# Editing a nanobody against a bacterial zinc ribbon protein

The target is a putative zinc ribbon domain-containing protein from bacteria.

Target sequence: MEEKICQSCGMNMKSAEDFGTNADGTRNEEYCIYCYQNGTFTRDVTMEEMVETNLEYLDHWNKETGNNFTPDEARPMLREFLSILKRWNKE

Starting nanobody: EVQLVESGGGVVQPGRSLRLSCAASGFTFSDNYMHWVRQAPGKGLEWIGYIGQIGRTYYNPSLKSLVTISRDDSTNTLYLQMNSLRAEDTAIYYCAKSKYPFSLISGFDYLDYWGKGTLVTVSS

The predicted pose of the binder on its target:
């Protein structure tokens, strides 16, 4: 089964409780519960601020994947990743 | 059905080069990010890098000078070129795919399909 990824922060949404909620209380299929509740984003942040939030996971990711990215090495890769997500993808 | 089939593994001497291939089918190859990941005996998975839709690559910083990832969309084939091989490069090498470049939050979980791997043994 193909896993869905939050179009705001990039989190995998693996189980029902990971998904955000629409204004009518139904599950939102595009955003996670931490980013999207009751039909609105939970935080008013820029894409660059979301990059910095993602960097909090860098040490864990390096350990789990056998890598040693510094934050400066990871930022361009994160910008590319986030920029293609629906929340951040400007025309 | 999605299939990823790695080939090109085998026994090689230290200092030599080796090119691995990954034949893809069952999905739109050009719409996917393609990854190489390896696992040495007794070790965890190690992400090597990925190549995106237009050929942009990112590599594990520790391996950047030793590896090159390329793709041929006309034959649906992913490649890993490895140079100056060392004993520590002995591992099972996997190709994998994703719809996104990668996610720090999710680790390997966003790789939605993996090949069975090909064994590379670097030995005198």
């Amino acid at each position: 089964m193909e896993e869905k990824i939050c179009q705001s922060c990039g989190m995998n949404m693996k189980s029902a409780e990971d998904f955000g909620t629409n204004a009518d209380g139904t599950r939102n299929e595009e955003y996670c519960i931490y980013c999207y509740q009751n039909g609105t984003f939970t935080r008013d942040v820029t894409m660059e601020e979301m990059v910095e939030t993602n960097l909090e996971y860098l040490d864990h990711w390096n350990k789990e994947t056998g890598n040693n990215f510094t934050p400066d090495e990871a930022r361009p890769m994160l910008r590319e990743f986030l920029s293609i997500l629906k929340r951040w993808n400007k025309e | 059905e999605v299939q990823l089939v790695e080939s090109g593994g085998g026994v090689v001497q230290p200092g030599r080069s080796l090119r691995l291939s990954c034949a893809a089918s069952g999905f739109t190859f050009s719409d996917n990010y393609m990854h190489w990941v390896r696992q040495a005996p007794g070790k965890g998975l190690e992400w090597i890098g990925y190549i995106g839709q237009i050929g942009r690559t990112y590599y594990n910083p520790s391996l950047k000078s030793l590896v090159t990832i390329s793709r041929d969309d006309s034959t649906n084939t992913l490649y890993l070129q490895m140079n100056s091989l060392r004993a520590e490069d002995t591992a099972i090498y996997y190709c994998a795919k994703s719809k996104y470049p990668f996610s720090l939050i999710s680790g390997f979980d966003y790789l939605d399909y993996w090949g069975k791997g090909t064994l590379v043994t670097v030995s005198s």

All structures here are computer models, and every effect on binding is predicted from them rather than measured.

## CDR2 and the CDR3 loop

What does Y58F, which removes a hydroxyl from the binder's CDR2, do to the starting design?

Result: It is predicted to be harmless, and the starting design remains the current lead. Tyrosine rests against target M77 and hydrogen-bonds to target E80. Phenylalanine loses that bond but lies against both P76 and M77, while binder R56 loses its salt bridge to E80. The added nonpolar contact may offset the polar losses.

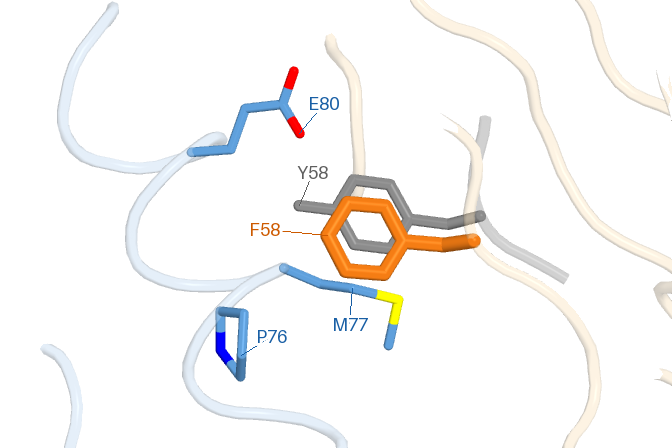
Y58F near target P76, M77 and E80, with the old side chain gray, the new one orange and target residues blue. These views use one predicted model apiece and draw its polar contacts as dashes; a bond that most other predictions lack is treated as absent in the text.

How does a candidate with three hydrophobic replacements, Y58M + F102M + I105F, compare?

Result: Computed binding is about level, so none is carried forward. Binder M58 gives up the bond to target E80 and reaches F69. In CDR3, M102 adds target L78 and F81 to W61 and M77, and F105 covers much the same patch as isoleucine. Polar contacts to target E2, Q7 and N67 disappear, perhaps cancelling the wider packing.

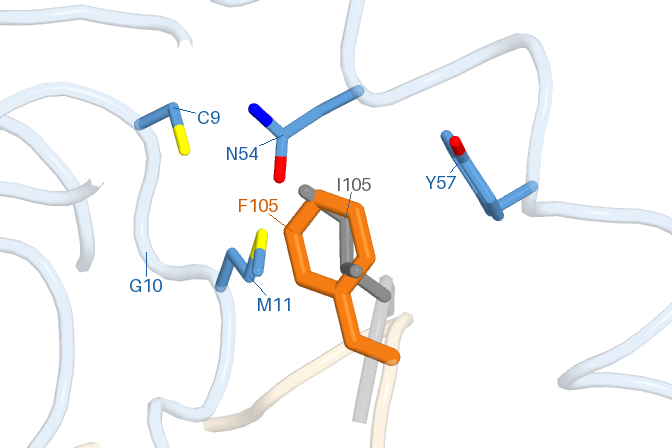
I105F beside target C9, G10, M11, N54 and Y57.

What happens when F108N puts a small amide in place of a CDR3 ring?

Result: The modelled interaction gets weaker, and F108 stays. The phenylalanine leans on target T65, whereas the model cannot place the asparagine reliably. Lost packing is a plausible cause, though the uncertain placement limits what we can infer.

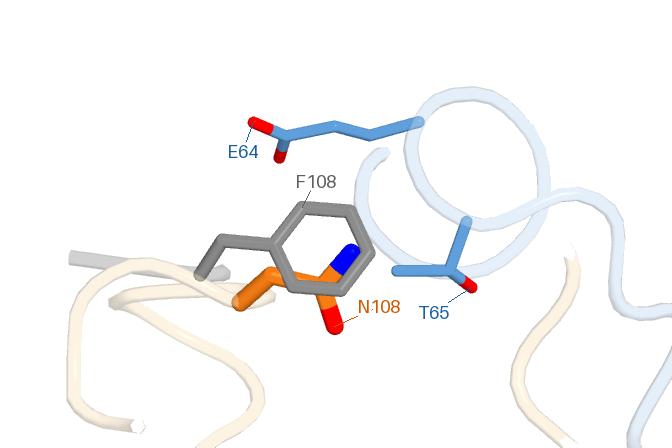
F108N next to target E64 and T65.

And if Y59F + Y110F takes one hydroxyl from CDR2 and another from CDR3?

Result: This candidate comes out ahead in the prediction and becomes the current lead. Before and after, binder position 59 only grazes target F69, and position 110 only grazes target N12. Elsewhere, binder S106 gains a hydrogen bond to N12, and binder R56 loses its salt bridge to target E80. These contacts do not clearly explain the gain, and neither edit can be credited alone.

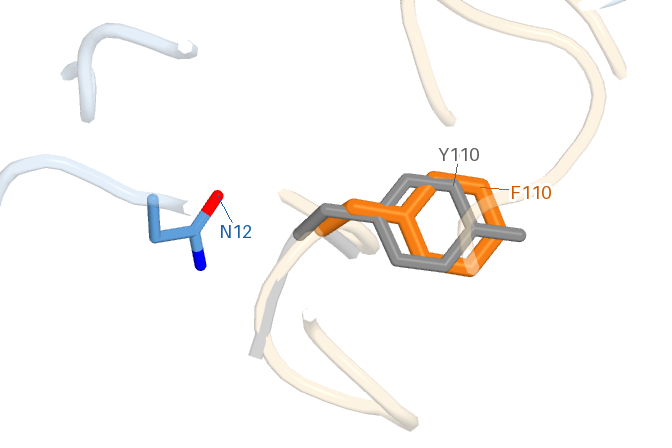
Y110F near target N12.

## The middle of CDR3, and CDR1

What follows from removing a whole side chain with I105G?

Result: Computed binding goes down, so the current lead keeps its isoleucine. That side chain covers target C9, M11, N54 and Y57, while glycine finds no lasting partner. Binder P101 also slips off target E80 and I84. In this version of the loop, nothing seems to make up for the missing hydrophobic surface.

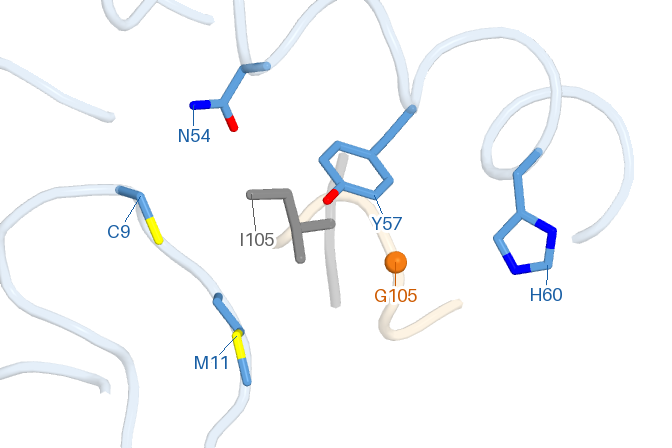
I105G with target C9, M11, N54, Y57 and H60.

How does the loop respond to F102P, an aromatic ring exchanged for proline?

Result: The prediction is essentially unchanged, and the edit is not adopted. Phenylalanine meets target W61, M77 and L78. Proline retains only M77, which binder Y50 now touches too. Because proline restricts the backbone, a stiffer loop may compensate for the smaller footprint.

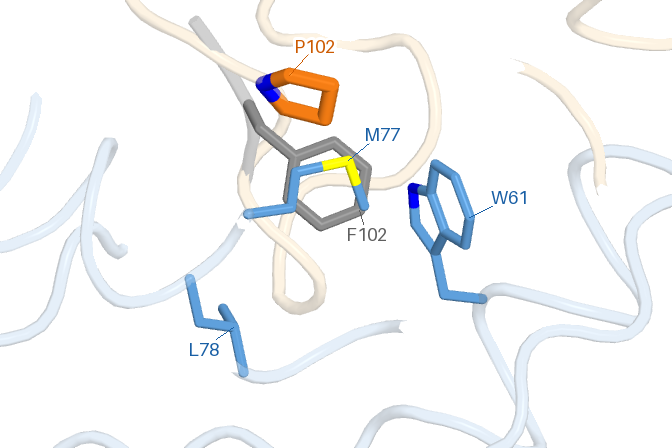
F102P facing target W61, M77 and L78.

Does lengthening an acidic side chain in CDR1, D31E, matter?

Result: It is predicted to be harmless but brings no gain, so D31 stays. The charge is the same, and neither side chain has a steady hold on the target.

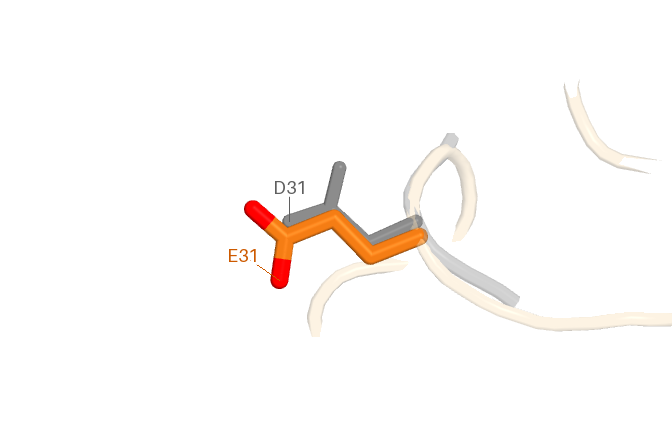
D31E, with no target residue close enough to draw.

What do we get from F102P + L104F + I105G together?

Result: The modelled interaction gets stronger, and all three edits enter the current lead. Binder L104 touched target L55, L58, W61 and L78. The larger F104 lets go of L55 but adds Y57, A74 and M77. Binder P102 sits against target W61 and M77, the backbone of G105 hydrogen-bonds to target H60, and binder F110 now reaches W61.

Alone, F102P was neutral in the prediction and I105G harmful. One reading is that these smaller residues reshape the loop so that the new ring fits among the target's helices. L104F is never tried alone, so the gain belongs to the combination.

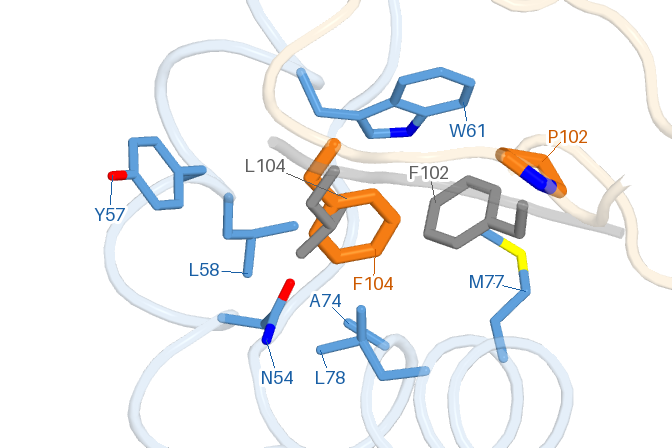
L104F and F102P among target Y57, L58, W61, A74, M77 and L78.

Within this loop, what is the effect of a longer, more flexible side chain, P102M?

Result: The edit is predicted to be harmful, and proline stays. Methionine gains target L78 and F81 but leaves W61. Its binder neighbours lose contacts too, P101 with target I84 and S103 with target F81. It may be disturbing a loop shape that proline supports.

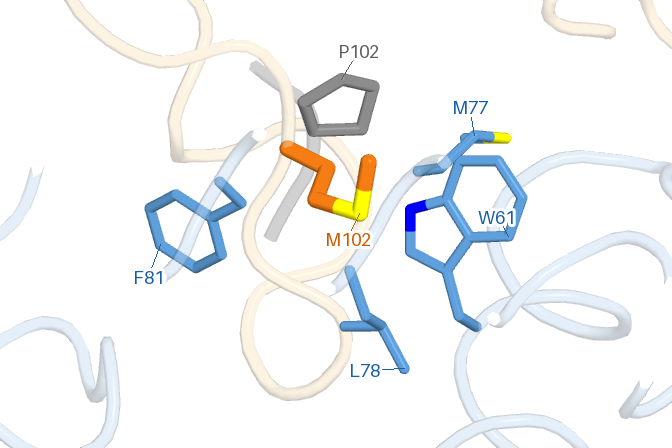
P102M with target W61, M77, L78 and F81.

## The flanks of CDR3 and the neighbouring loops

Where does Y58M + S106E + F108N, which removes two rings and adds a charge, leave the design?

Result: It comes out far behind in the prediction and is set aside. Binder M58 keeps target M77 but loses the tyrosine's packing and hydrogen bond at target P76. Binder E106 lacks the serine's bond to target N12, and N108 does not hold target T65. The bond from binder G105 to target H60 also goes. F108N was unfavorable alone in the starting design, but its share of this drop is unknown.

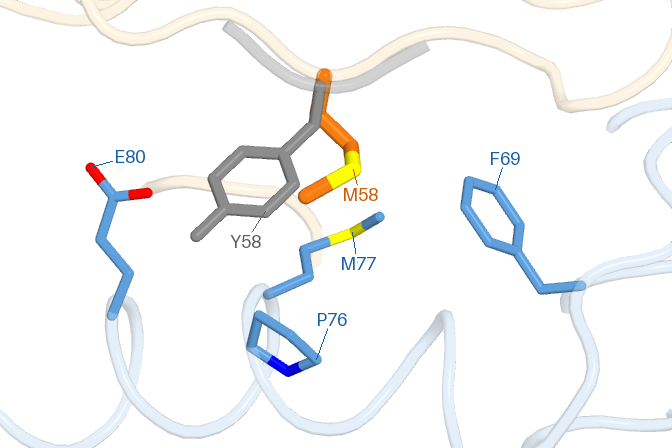
Y58M near target F69, P76, M77 and E80.

What about the same CDR2 edit in different company, Y58M + Y100W + S106T?

Result: Computed binding falls, and the current lead stands. Binder W100 retains target I5, F81 and I84 but, despite its size, misses L85. Binder T106 has a hydroxyl yet does not reproduce the serine's bond to target N12. Again M58 leaves target P76, and the bond to target H60 is lost. New contacts between binder Y33 and target E80 apparently fail to compensate.

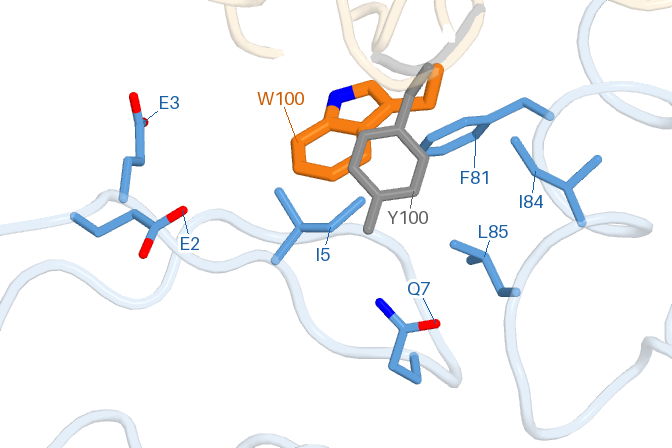
Y100W beside target I5, Q7, F81, I84 and L85.

How does D31E fare now that CDR3 has changed?

Result: The modelled interaction holds level, and the edit is again left out. Neither aspartate nor glutamate engages the target steadily, which suggests that this part of CDR1 lies outside the interface.

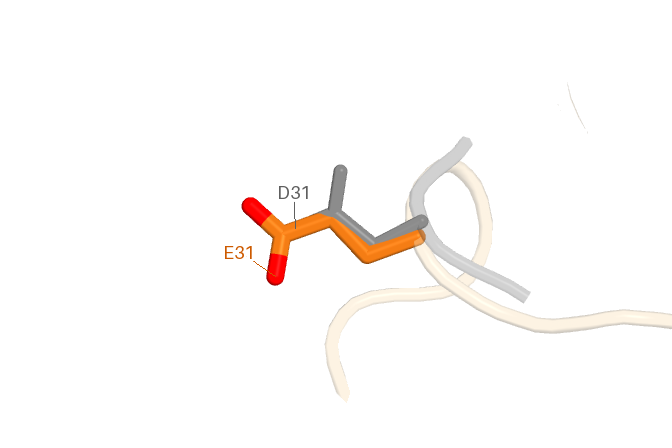
D31E in CDR1, with no target residue near enough to appear.

Suppose one side chain shrinks and two grow, in R56A + S103T + F110W: what happens?

Result: The set is predicted to be harmful and is dropped. Binder R56 only brushed target E80, and alanine makes no lasting contact. Binder T103 still meets target F81, and W110 still meets target W61, so the extra bulk finds no new partner. Binder G107 gains a backbone bond to W61, but P101 loses target I84 and G105 loses target H60, possibly because the loop shifts.

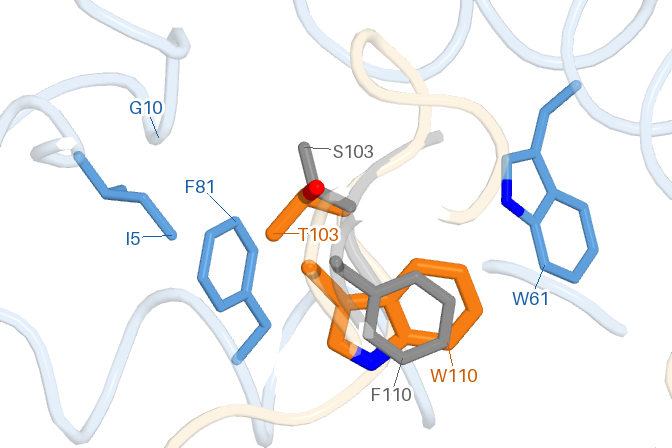
S103T and F110W with target I5, G10, W61 and F81.

## Along the target helices carrying Y57 and M77

What comes of Y50A + F110Y, which trims a CDR2 ring and restores a CDR3 hydroxyl?

Result: Computed binding goes down sharply, and neither edit is kept. Binder Y50 lay against target M77 and E80 and hydrogen-bonded to E80, all of which alanine forfeits. Binder Y110 leaves target W61 and merely skims I5, and the binder's framework W47 loses W61 as well. Although the salt bridge from binder R56 to E80 returns, the lost aromatic packing probably outweighs it. The two edits cannot be separated here.

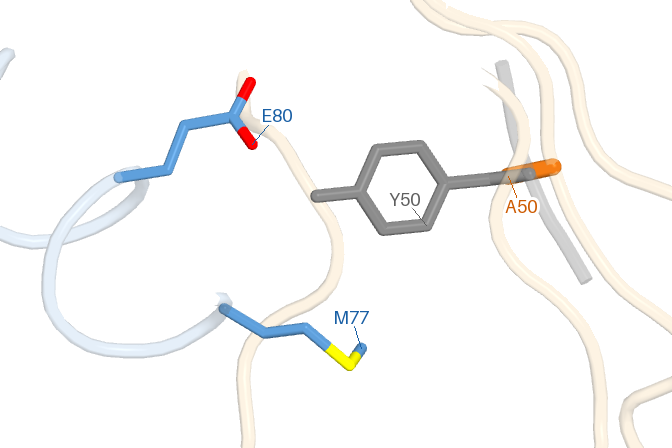
Y50A facing target M77 and E80.

How does the target receive an extra aromatic ring in CDR3, from P101F?

Result: The modelled interaction gets much weaker, so P101 stays. Proline fits against target E80, F81 and I84, while phenylalanine touches M77 and F81. Next door, binder Y100 loses target F81, I84 and L85. The larger ring, or the loss of proline's constraint, seems to dislodge a well-seated neighbour.

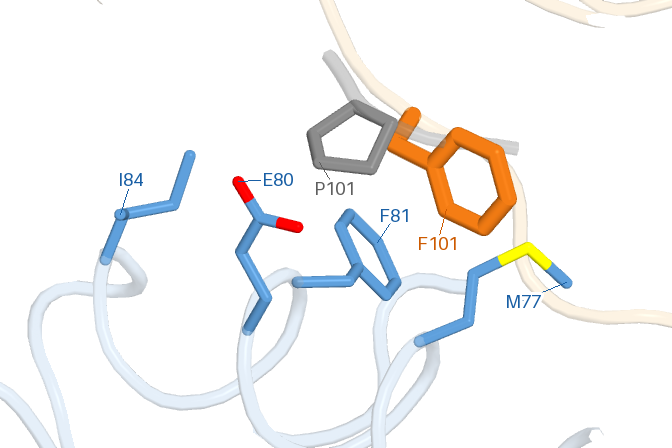
P101F near target M77, E80, F81 and I84.

What does Y58F do when made on the current lead?

Result: It is predicted to be helpful, and this candidate becomes the current lead. The ring stays against target P76 and M77, losing only the hydrogen bond to the P76 backbone. That bond may not have repaid the cost of taking a hydroxyl out of water, though the contacts alone do not settle this. In the starting design, where the same edit was neutral, it cost both a hydrogen bond and a nearby salt bridge to target E80.

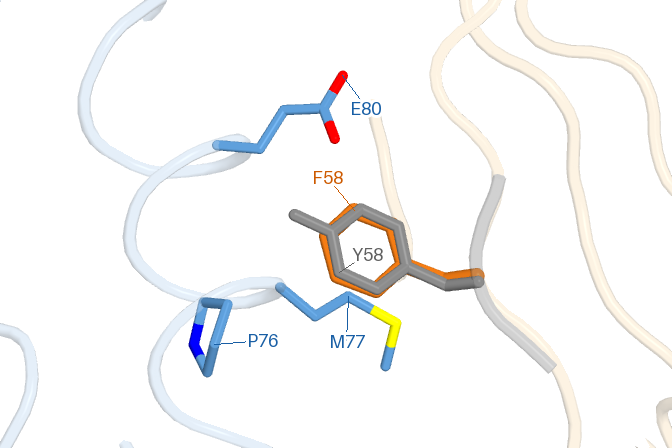
Y58F beside target P76, M77 and E80.

What if R56H + K99N + G105L replaces two basic residues and gives position 105 a side chain again?

Result: The candidate comes out behind in the prediction and is not retained. Binder H56 settles against target E80, and N99 scarcely reaches target I84. Binder L105 covers target C9, G10, M11 and Y57, much like the original isoleucine, but the backbone bond to H60 disappears and binder F110 leaves target W61. Refilling the old patch may conflict with the loop's present arrangement.

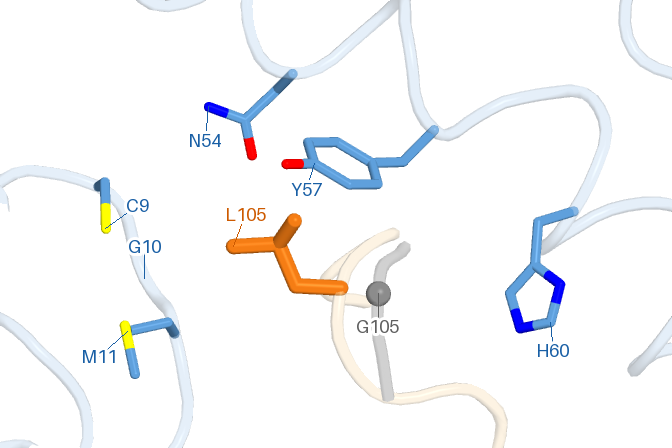
G105L with target C9, G10, M11, Y57 and H60.

And how does P102M + G105S fare, with methionine for proline and serine for glycine?

Result: Computed binding goes down, leaving the current lead in place. Binder M102 trades target W61 for M77 and F81, and S105 touches target Y57 instead of bonding to H60. Binder P101 loses target I84, and F110 loses target W61. Since P102M was already unfavorable alone, the serine's own effect is uncertain.

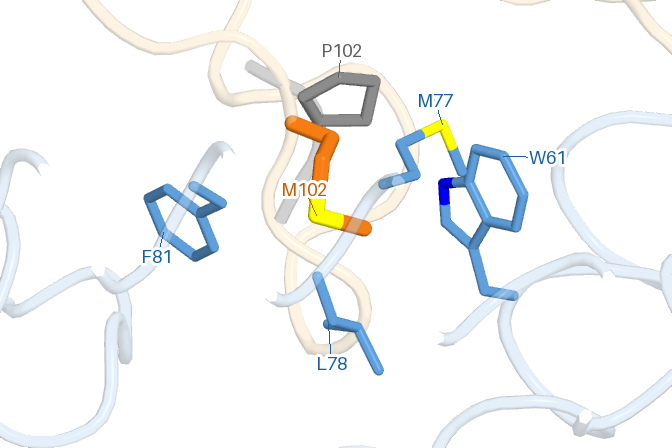
P102M among target W61, M77, L78 and F81.

## The interface as a whole

The best design carries Y58F + Y59F + F102P + L104F + I105G + Y110F. It comes out far ahead of the start in the prediction, and its interface is modelled with confidence.

Final sequence: EVQLVESGGGVVQPGRSLRLSCAASGFTFSDNYMHWVRQAPGKGLEWIGYIGQIGRTFFNPSLKSLVTISRDDSTNTLYLQMNSLRAEDTAIYYCAKSKYPPSFGSGFDFLDYWGKGTLVTVSS

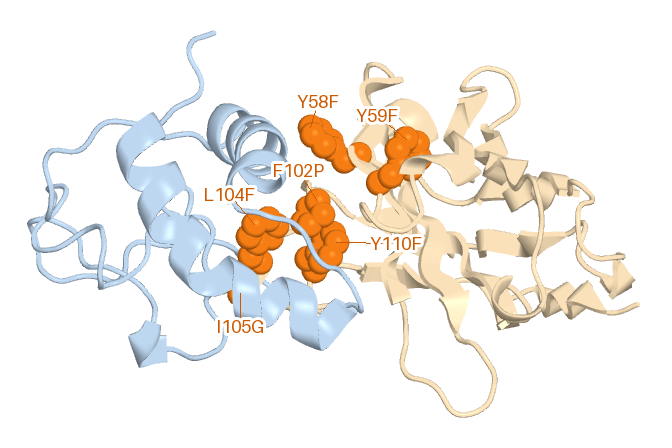
The final complex, with the target pale blue, the binder pale orange and side chains that differ from the start as orange spheres.

So what does this target want from a binder? The predictions favor rings laid against its nonpolar helical surface. In the binder's CDR3, F104 sits among target Y57, L58, W61, A74, M77 and L78, with F110 on target W61 and F108 on target T65. Binder Y100 and P101 cover target F81 and I84. Around F104, the predictions favor proline at 102 and glycine at 105, whose backbone bonds to target H60. These three are best treated as a unit.

In CDR2, the favored pair is tyrosine at 50, bonding to target E80, and phenylalanine at 58, against target P76 and M77. The binder's framework W47, N60, P61 and S62 hold the target stretch from T65 to F69, though no candidate tests them.

The predictions argue against a bulky ring at binder position 101, asparagine at 108, and methionine at 102 once F104 is present. Candidates that strip Y50 or enlarge S106 also fall behind, although always alongside other edits. Above all, they disfavor added bulk that gains contacts of its own while pulling neighbouring residues off the target.